Mutations in a minibinder against a putative pre-16S rRNA nuclease

The binder covers a largely helical surface of a putative pre-16S rRNA nuclease from Calditrichota, together with adjoining loops and the edge of a strand. Nonpolar side chains line the middle of this surface, and charged and polar ones surround them. All structures and outcomes described here are model predictions, not experimental results.

Target sequence: MQSMARYLAIDLGEKRIGLAISDPTFTIAQPYKTIPFKNLKQLVKDLKQVIHDKEISKVIIGLPLTLKGTFSQKTTEVDEIITELQERLKPVPVVKFDERLTTIQAHSTLKQMGKSPSRHRERVDQLAAMHLLQNYLDRENNWRKQDDT

Starting binder sequence: SDEENEEYFKTFAQFLIEGLKKSIEIIEDILRNGMTEQSRKRLIAYITMARISLEMMYEILMQ

Predicted structure:
């Protein structure tokens, strides 16, 4: 019997988490939902529910390295959260993905501007998670660029 | 606010441009080499990214 496993990508914000999920063949990312980020304990509970409901077999989180590939203060904060999630979501692996490998890293200003949920804000978070996941899937399947030489 | 709307518009425009660029690349490959299940699925993903982005940009413009 074939498993219906999927991948989950997480776009971490200060107050909100954008989610995207893959199809069962790990080919297509789709936007999924936005959930609040109140504290790590609640985030773990919410993520465990998604993992169960969607049969998630891998979680991908973007690591916001500087352009030079070094850790900023933000990188360190995100990396600490990823490390906690790696421990608390076992046995489901949590994989870091270098955000420099994506073409769109521009929404950090938006994460600081909004004071309340809005349709646009939720969609930006979901698109960011989708974009991250699709880039991950493309690299896993060697679709980054098709050279015809 | 107008400043917030402008930043959202720019962000959706970036996702639109990415979705369209990738879609064009995939379509060009399909025209050269035929469609596969992999290329069909990838095209759906990037078209979805572009479609959602256009929808949000249109909503901002119509406000």

The 63-residue binder meets the target with two helices. Helix 1 lies along the target's Ile104, Leu110, Val124 and Leu127, while helix 2 runs from the target's Asp23 and Asp138, past Met130, to Arg119. Every mutation is in the binder, and each design is built on and compared with the best so far, called the incumbent.

Design 1. When E18Y is introduced, the predicted complex is about as tight as before. In helix 1, Glu18 rests against the target's Thr103, Ile104 and His131 and hydrogen-bonds to Thr103. Tyrosine keeps these neighbors but bonds to the target's Asn135 instead, apparently an even trade. The starting binder remains the incumbent.

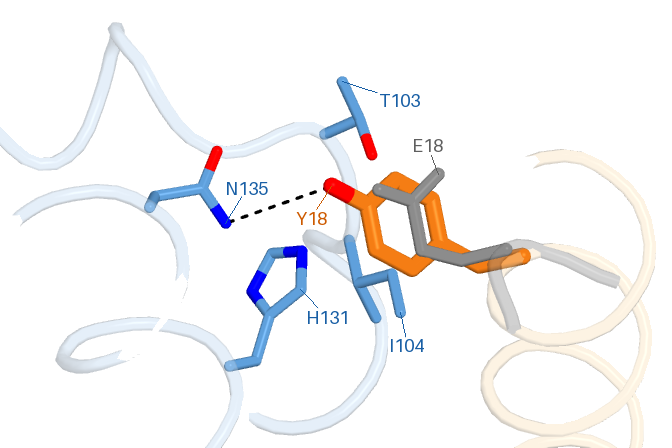
E18Y beside the target's Thr103, Ile104, His131 and Asn135, with the old side chain gray, the new one orange and target residues blue. Each close-up shows one of several predicted models, with close polar atoms joined by dashes; the text follows the consensus of the predictions, so the two can differ.

Design 2. Grafting F12S and M49I onto the incumbent loosens its predicted grip. Phe12 in helix 1 lies against the target's His120, Arg123, Val124 and Leu127, none of which serine steadily reaches. In helix 2, Ile49 keeps methionine's contacts with the target's Met130 and His131 and adds Leu127. The missing ring is the likelier cause, although neither mutation is tested alone.

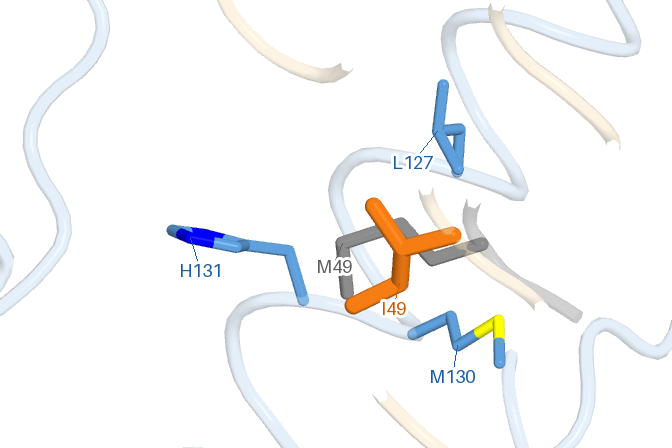
M49I with the target's Leu127, Met130 and His131.

Design 3. Variant Q63Y is modelled as a weaker binder. The terminal Gln63 only grazes the target's His120, and tyrosine finds no lasting partner. The binder's Met56 gains contact with His120 while its Glu4 leaves the target's Met113, but these small shifts do not clearly explain the decline.

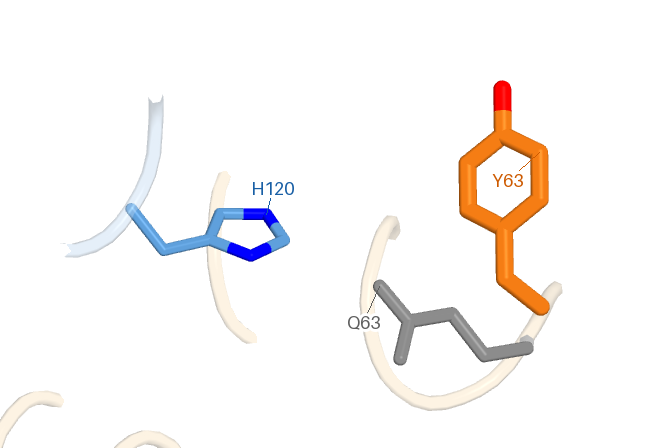
Q63Y with the target's His120.

Design 4. In our computational screen, F15E is predicted to weaken binding severely. Phe15 in helix 1 sits among the target's Ile104, Leu127, Ala128 and His131. With glutamate there, the binder cannot be placed reliably. A carboxylate would probably have to shed its water in this mostly nonpolar pocket, with little compensation.

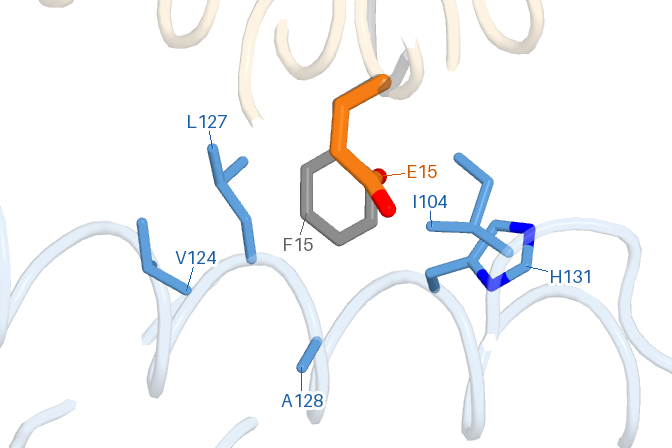
F15E laid onto the earlier design's pose, with the target's Ile104, Val124, Leu127, Ala128 and His131.

Design 5. The predicted affinity of the A45M, Y46W variant stays about level with the incumbent's. In helix 2, Met45 extends alanine's contact with the target's Gln134 to Ile28 and Met130. Trp46 keeps Gln134 and reaches the target's His131, but lacks tyrosine's hydrogen bond to Asp138. Added nonpolar contact may offset the lost bond, and neither mutation is retained.

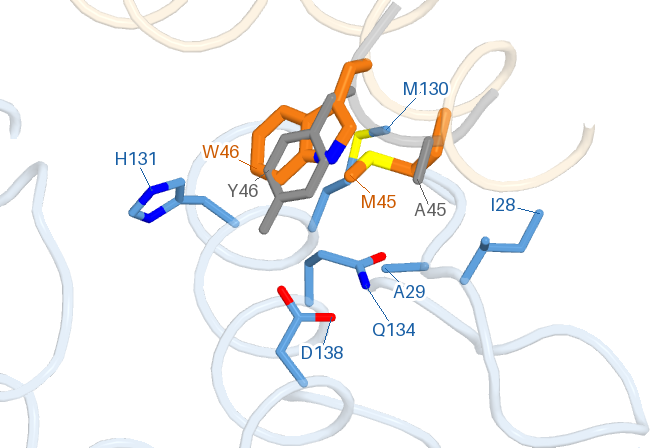
A45M and Y46W with the target's Ile28, Met130, His131, Gln134 and Asp138.

Design 6. Put simply, R32K is expected to leave the binder sticking much as before. Neither arginine nor lysine at this helix 1 position steadily touches the target, and the charge is conserved. The polar bonds from the binder's Glu4 and Tyr8 to the target's Arg121 disappear, as they also do in design 5, suggesting that they are dispensable. Arg32 stays.

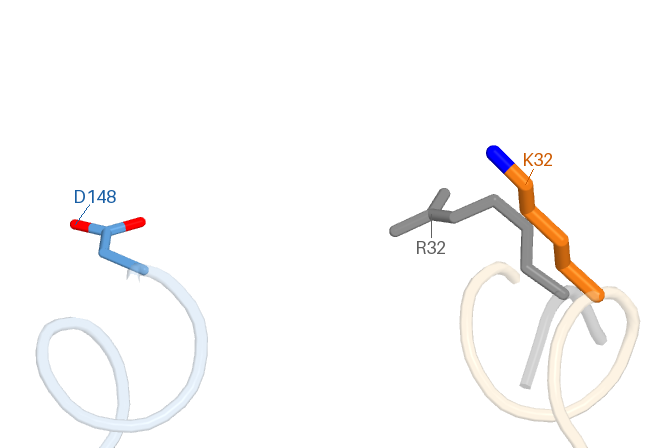
R32K with the target's Asp148.

Design 7. When F15L and E18Q are introduced, the predicted complex is far weaker. No dependable binding arrangement emerges, so new contacts cannot be assigned. Leucine is nonpolar but smaller than Phe15 and may underfill the pocket between the target's Ile104 and Leu127. Glutamine removes the charge of Glu18 beside the target's Thr103, and could share the blame.

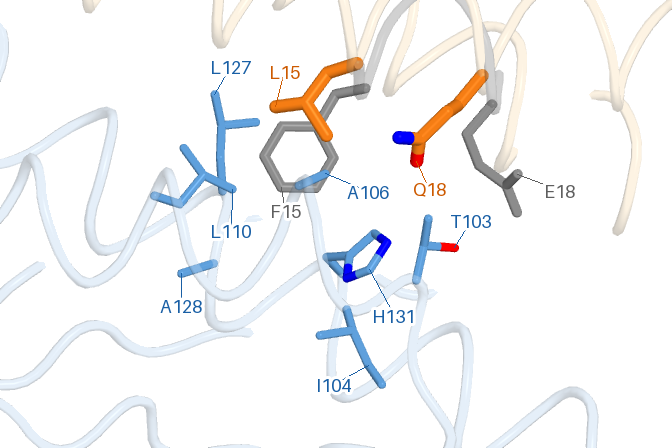
F15L and E18Q with the target's Thr103, Ile104, Leu127, Ala128 and His131.

Design 8. Grafting T11S onto the incumbent leaves its computed grip essentially unchanged. Thr11 in helix 1 touches the target's Leu110 and Val124, whereas serine, a methyl group smaller, keeps only Val124. The lost contact appears to contribute little, but nothing is gained and threonine stays.

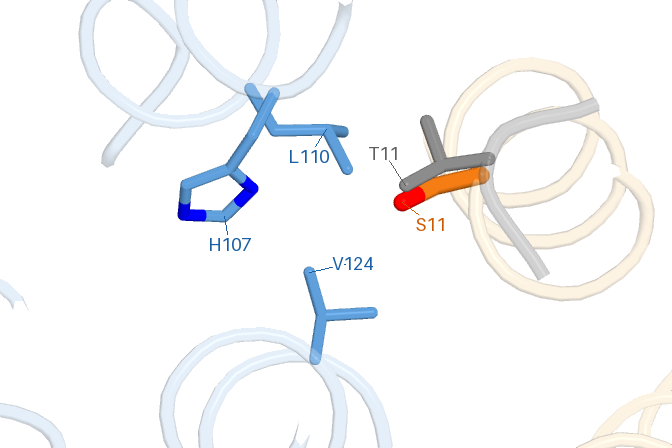
T11S with the target's His107, Leu110 and Val124.

Design 9. The variant with F15K and R42L is predicted to be a badly compromised binder. Its position on the target is unresolved. Lysine puts a charge where Phe15 fills the nonpolar pocket, and leucine in helix 2 cannot reproduce the salt bridge from Arg42 to the target's Asp138. Either could matter, although every replacement of Phe15 so far accompanies a similar collapse.

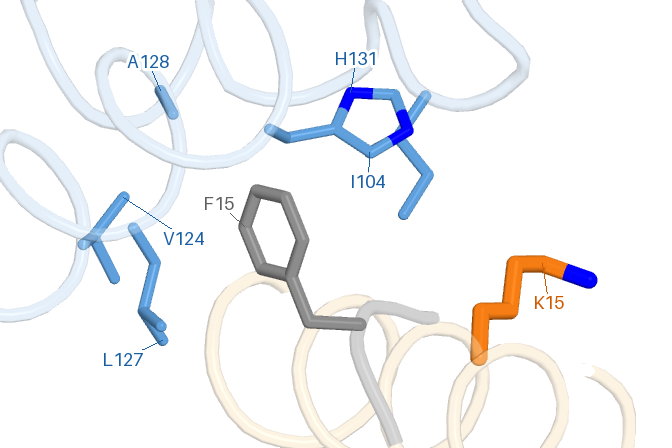
F15K laid onto the earlier design's pose, with the target's Ile104, Val124, Leu127, Ala128 and His131.

Design 10. In the screen, E4S with M56I is predicted to weaken binding sharply. Early in helix 1, Ser4 loses glutamate's salt bridge to the target's Arg121 and only brushes Met113. In helix 2, Ile56 keeps methionine's contact with the target's Arg123 but loses Arg119. The binder's Tyr8, Thr11 and Gln14 also lose contacts. Because the Arg121 bridge has lapsed harmlessly before, this wider loosening may matter more, but it cannot be assigned to either mutation.

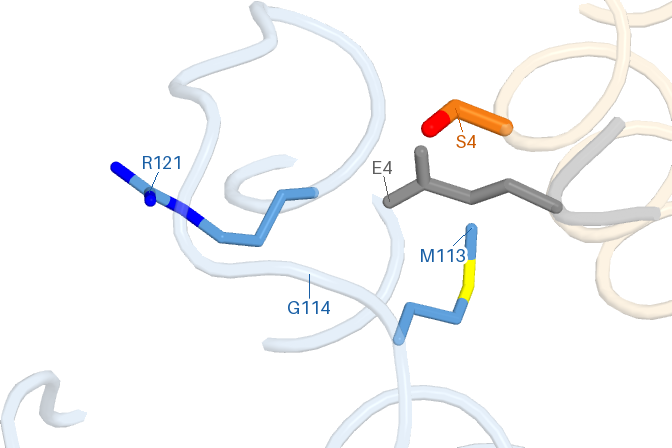
E4S with the target's Met113, Gly114 and Arg121.

Design 11. The E59L variant's predicted affinity sinks far below the incumbent's. Glu59, near the end of helix 2, forms a salt bridge with the target's Arg119. Leucine cannot pair with that charge, and the model finds no convincing placement for the binder. The bridge probably anchors this end of the helix.

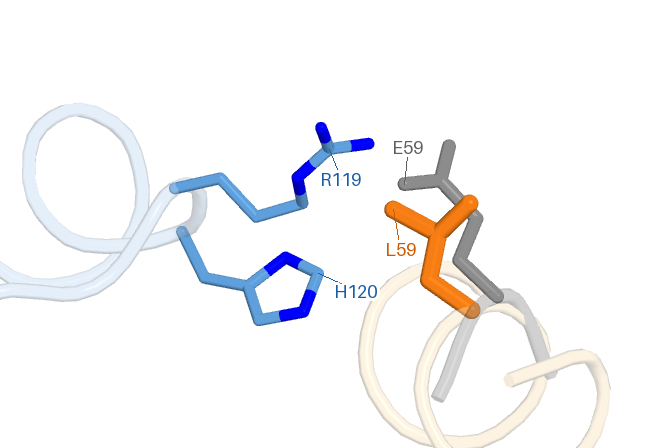
E59L with the target's Arg119 and His120.

Design 12. In short, Q38Y is expected to make the binder stick more tightly. Gln38, early in helix 2, touches and hydrogen-bonds to the target's Trp143. Tyrosine instead lies against the target's Thr27 and Asn141, and the binder's Ala45 gains contact with the target's Ile28. The broad ring may seat this end of the helix better against the loops. This design becomes the incumbent.

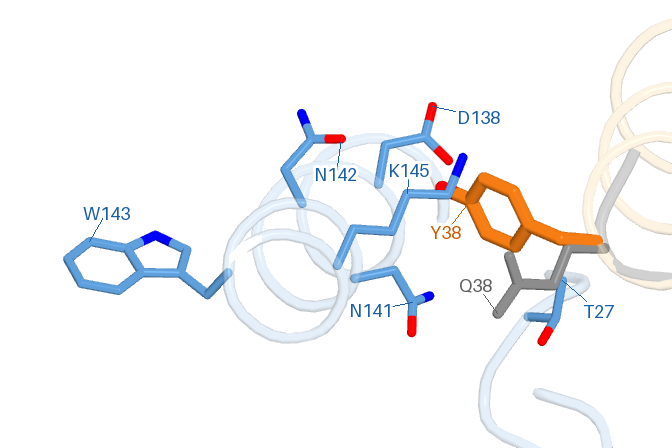
Q38Y with the target's Thr27, Asn141 and Trp143.

Design 13. When E18M and R42K are introduced, the modelled complex is much weaker. Met18 touches the target's Ile104 and His131 but cannot keep glutamate's hydrogen bond to Thr103. Lys42 preserves the salt bridge to the target's Asp138. The loss of polar bonding at position 18 may contribute, but the contacts do not account for so large a drop, and the mutations are not separated.

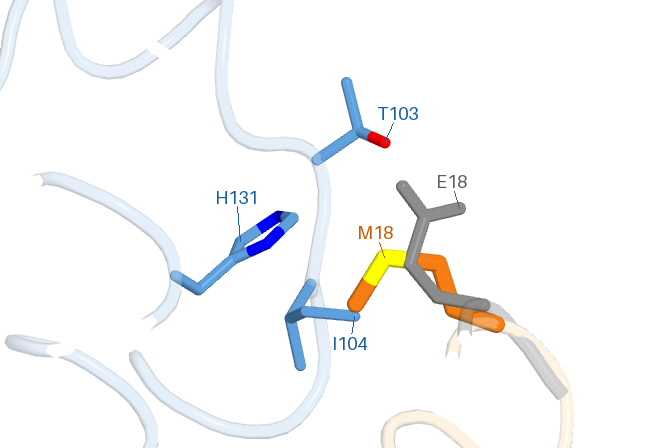
E18M with the target's Thr103, Ile104 and His131.

Design 14. Grafting E18Y onto the incumbent, which now carries Tyr38, improves its predicted grip. Tyrosine gives up the hydrogen bond to the target's Thr103, keeps Ile104, adds His131 and bonds to Asn135. The same mutation is neutral in design 1, where Glu18 already touches His131. In the Tyr38 background that contact is missing, so the ring may have more to restore. E18Y is carried forward.

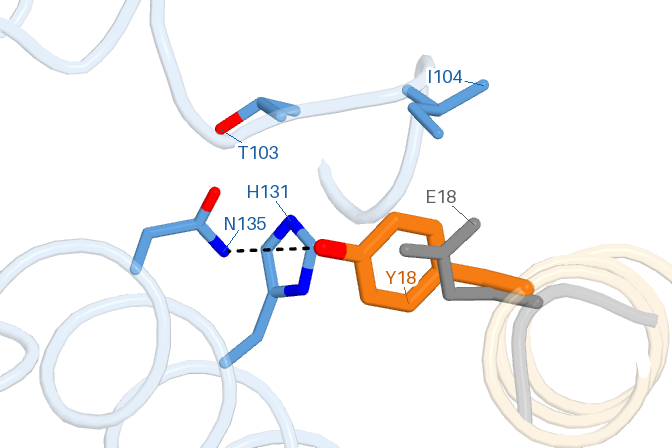
E18Y with the target's Thr103, Ile104, His131 and Asn135.

Design 15. Variant M56E behaves in the model as a binder equivalent to the incumbent. Met56 here rests against the target's His120 and Arg123. Glutamate keeps Arg123, forms a salt bridge with the target's Arg119 and hydrogen-bonds to His120, while the binder's Glu59 loses its own bond to His120. The acid suits this basic patch but may partly duplicate its neighbor's role. The incumbent keeps Met56.

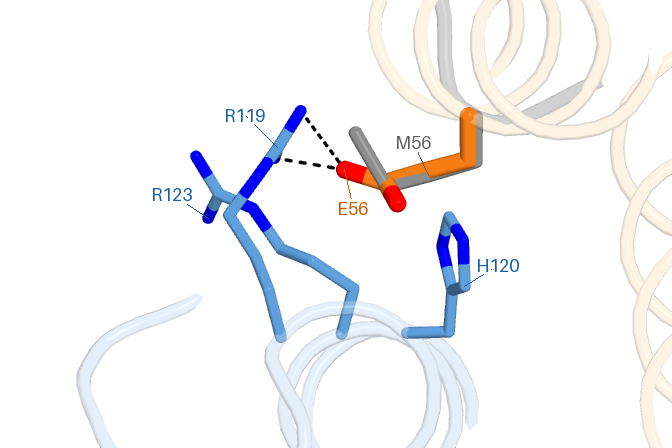
M56E with the target's Arg119, His120 and Arg123.

Design 16. In the screen, R42N with I60S is predicted to leave binding about the same. Asn42 replaces the salt bridge to the target's Asp138 with a hydrogen bond. At the end of helix 2, Ser60 keeps little of isoleucine's contact with the target's His120. New contacts from the binder's Ala45, Tyr46 and Met56 may compensate. Neither mutation is kept.

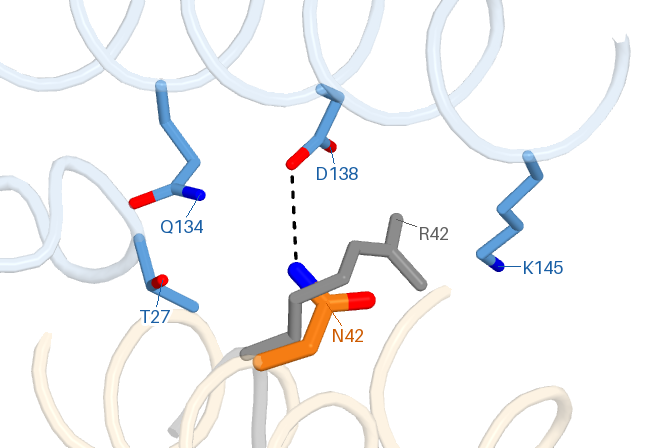
R42N with the target's Thr27, Gln134, Asp138 and Lys145.

Design 17. The I44M variant's computed affinity falls below the incumbent's. Ile44 in helix 2 only skims the target's Gln30, and methionine has no stable contact. The binder's Ala45 and Ile52 lose the target's Ile28 and Pro31, respectively. Despite gains elsewhere, this suggests that the helix sits less well along the strand edge.

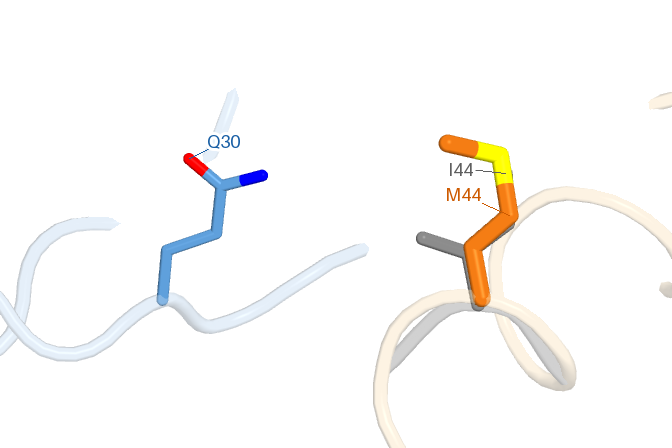
I44M with the target's Gln30.

Design 18. Put simply, F12W is expected to make the binder stick far less tightly. Tryptophan keeps the target's Val124 and Leu127 and reaches Met113, but abandons His120 and Arg123. The binder's Ile52 also loses the target's Pro31. Taken with design 2, this suggests a site fitted to phenylalanine, which serine underfills and tryptophan overfills.

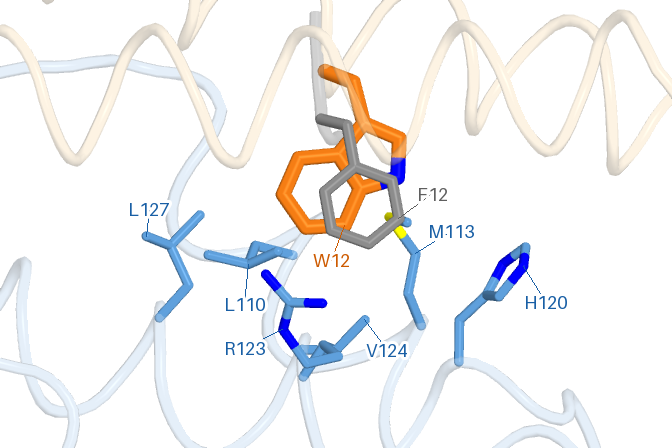
F12W with the target's Met113, His120, Arg123, Val124 and Leu127.

Design 19. When Y8L and M56E are introduced, the predicted complex is tighter. In helix 1, Leu8 keeps tyrosine's contacts with the target's Leu110, His120 and Arg121 but drops Val124. Glu56 bonds to the target's Arg119 and His120 as in design 15. The binder's Glu4 regains its bridge to Arg121, and its Glu7 and Ile52 reach the target's Thr109 and Arg123. Since M56E alone is neutral on this incumbent, the gain points to Y8L, by itself or in cooperation with M56E. The smaller side chain may let helix 1 settle better. Both mutations are kept.

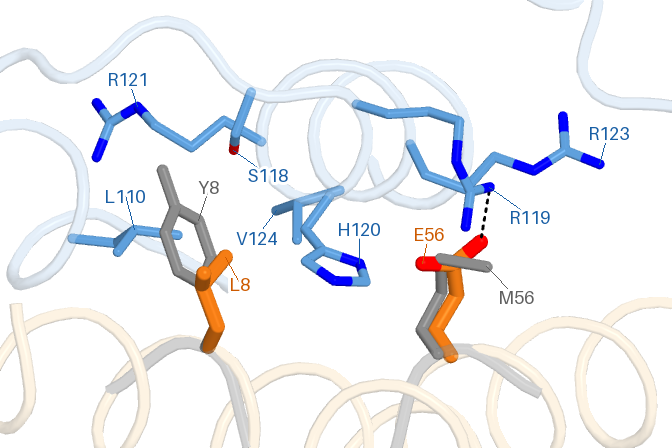
Y8L and M56E with the target's Leu110, Arg119, His120, Arg121, Arg123 and Val124.

Design 19 is the best overall. It carries Y8L, E18Y, Q38Y and M56E, has a confidently modelled interface, and is predicted to bind far better than the starting binder.

Final binder sequence: SDEENEELFKTFAQFLIYGLKKSIEIIEDILRNGMTEYSRKRLIAYITMARISLEEMYEILMQ

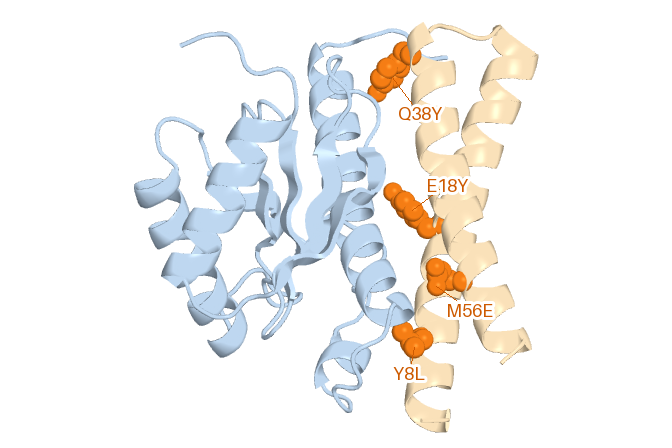
The final complex, with the target pale blue, the binder pale orange and the side chains that differ from the start as orange spheres.

The predictions favor a nonpolar core with polar anchors at its edges. The binder's Phe12 and Phe15 carry the core on either side of the target's Leu127, and both positions appear to need phenylalanine's size and shape. The binder's Thr48, Met49 and Ile52 continue this surface across the target's Met130 and Pro31. At the margins, the predictions favor leucine at binder position 8, tested only alongside Glu56, tyrosine at 38 against the target's loops and, with Tyr38 present, tyrosine at 18 reaching the target's Asn135.

The target's Arg119 appears to require an acid at binder position 59, and accepts another at 56. At the opposite end, the binder's Lys41 pairs with the target's Asp23, although it is never varied. Binder position 42 faces the target's Asp138, where a hydrogen bond may suffice in place of a salt bridge.

The predictions argue against charge at binder position 15, a much smaller or larger residue at 12, and loss of the acid at 59. They also disfavor methionine at 44 and tyrosine at 63, neither of which finds a steady partner on the target.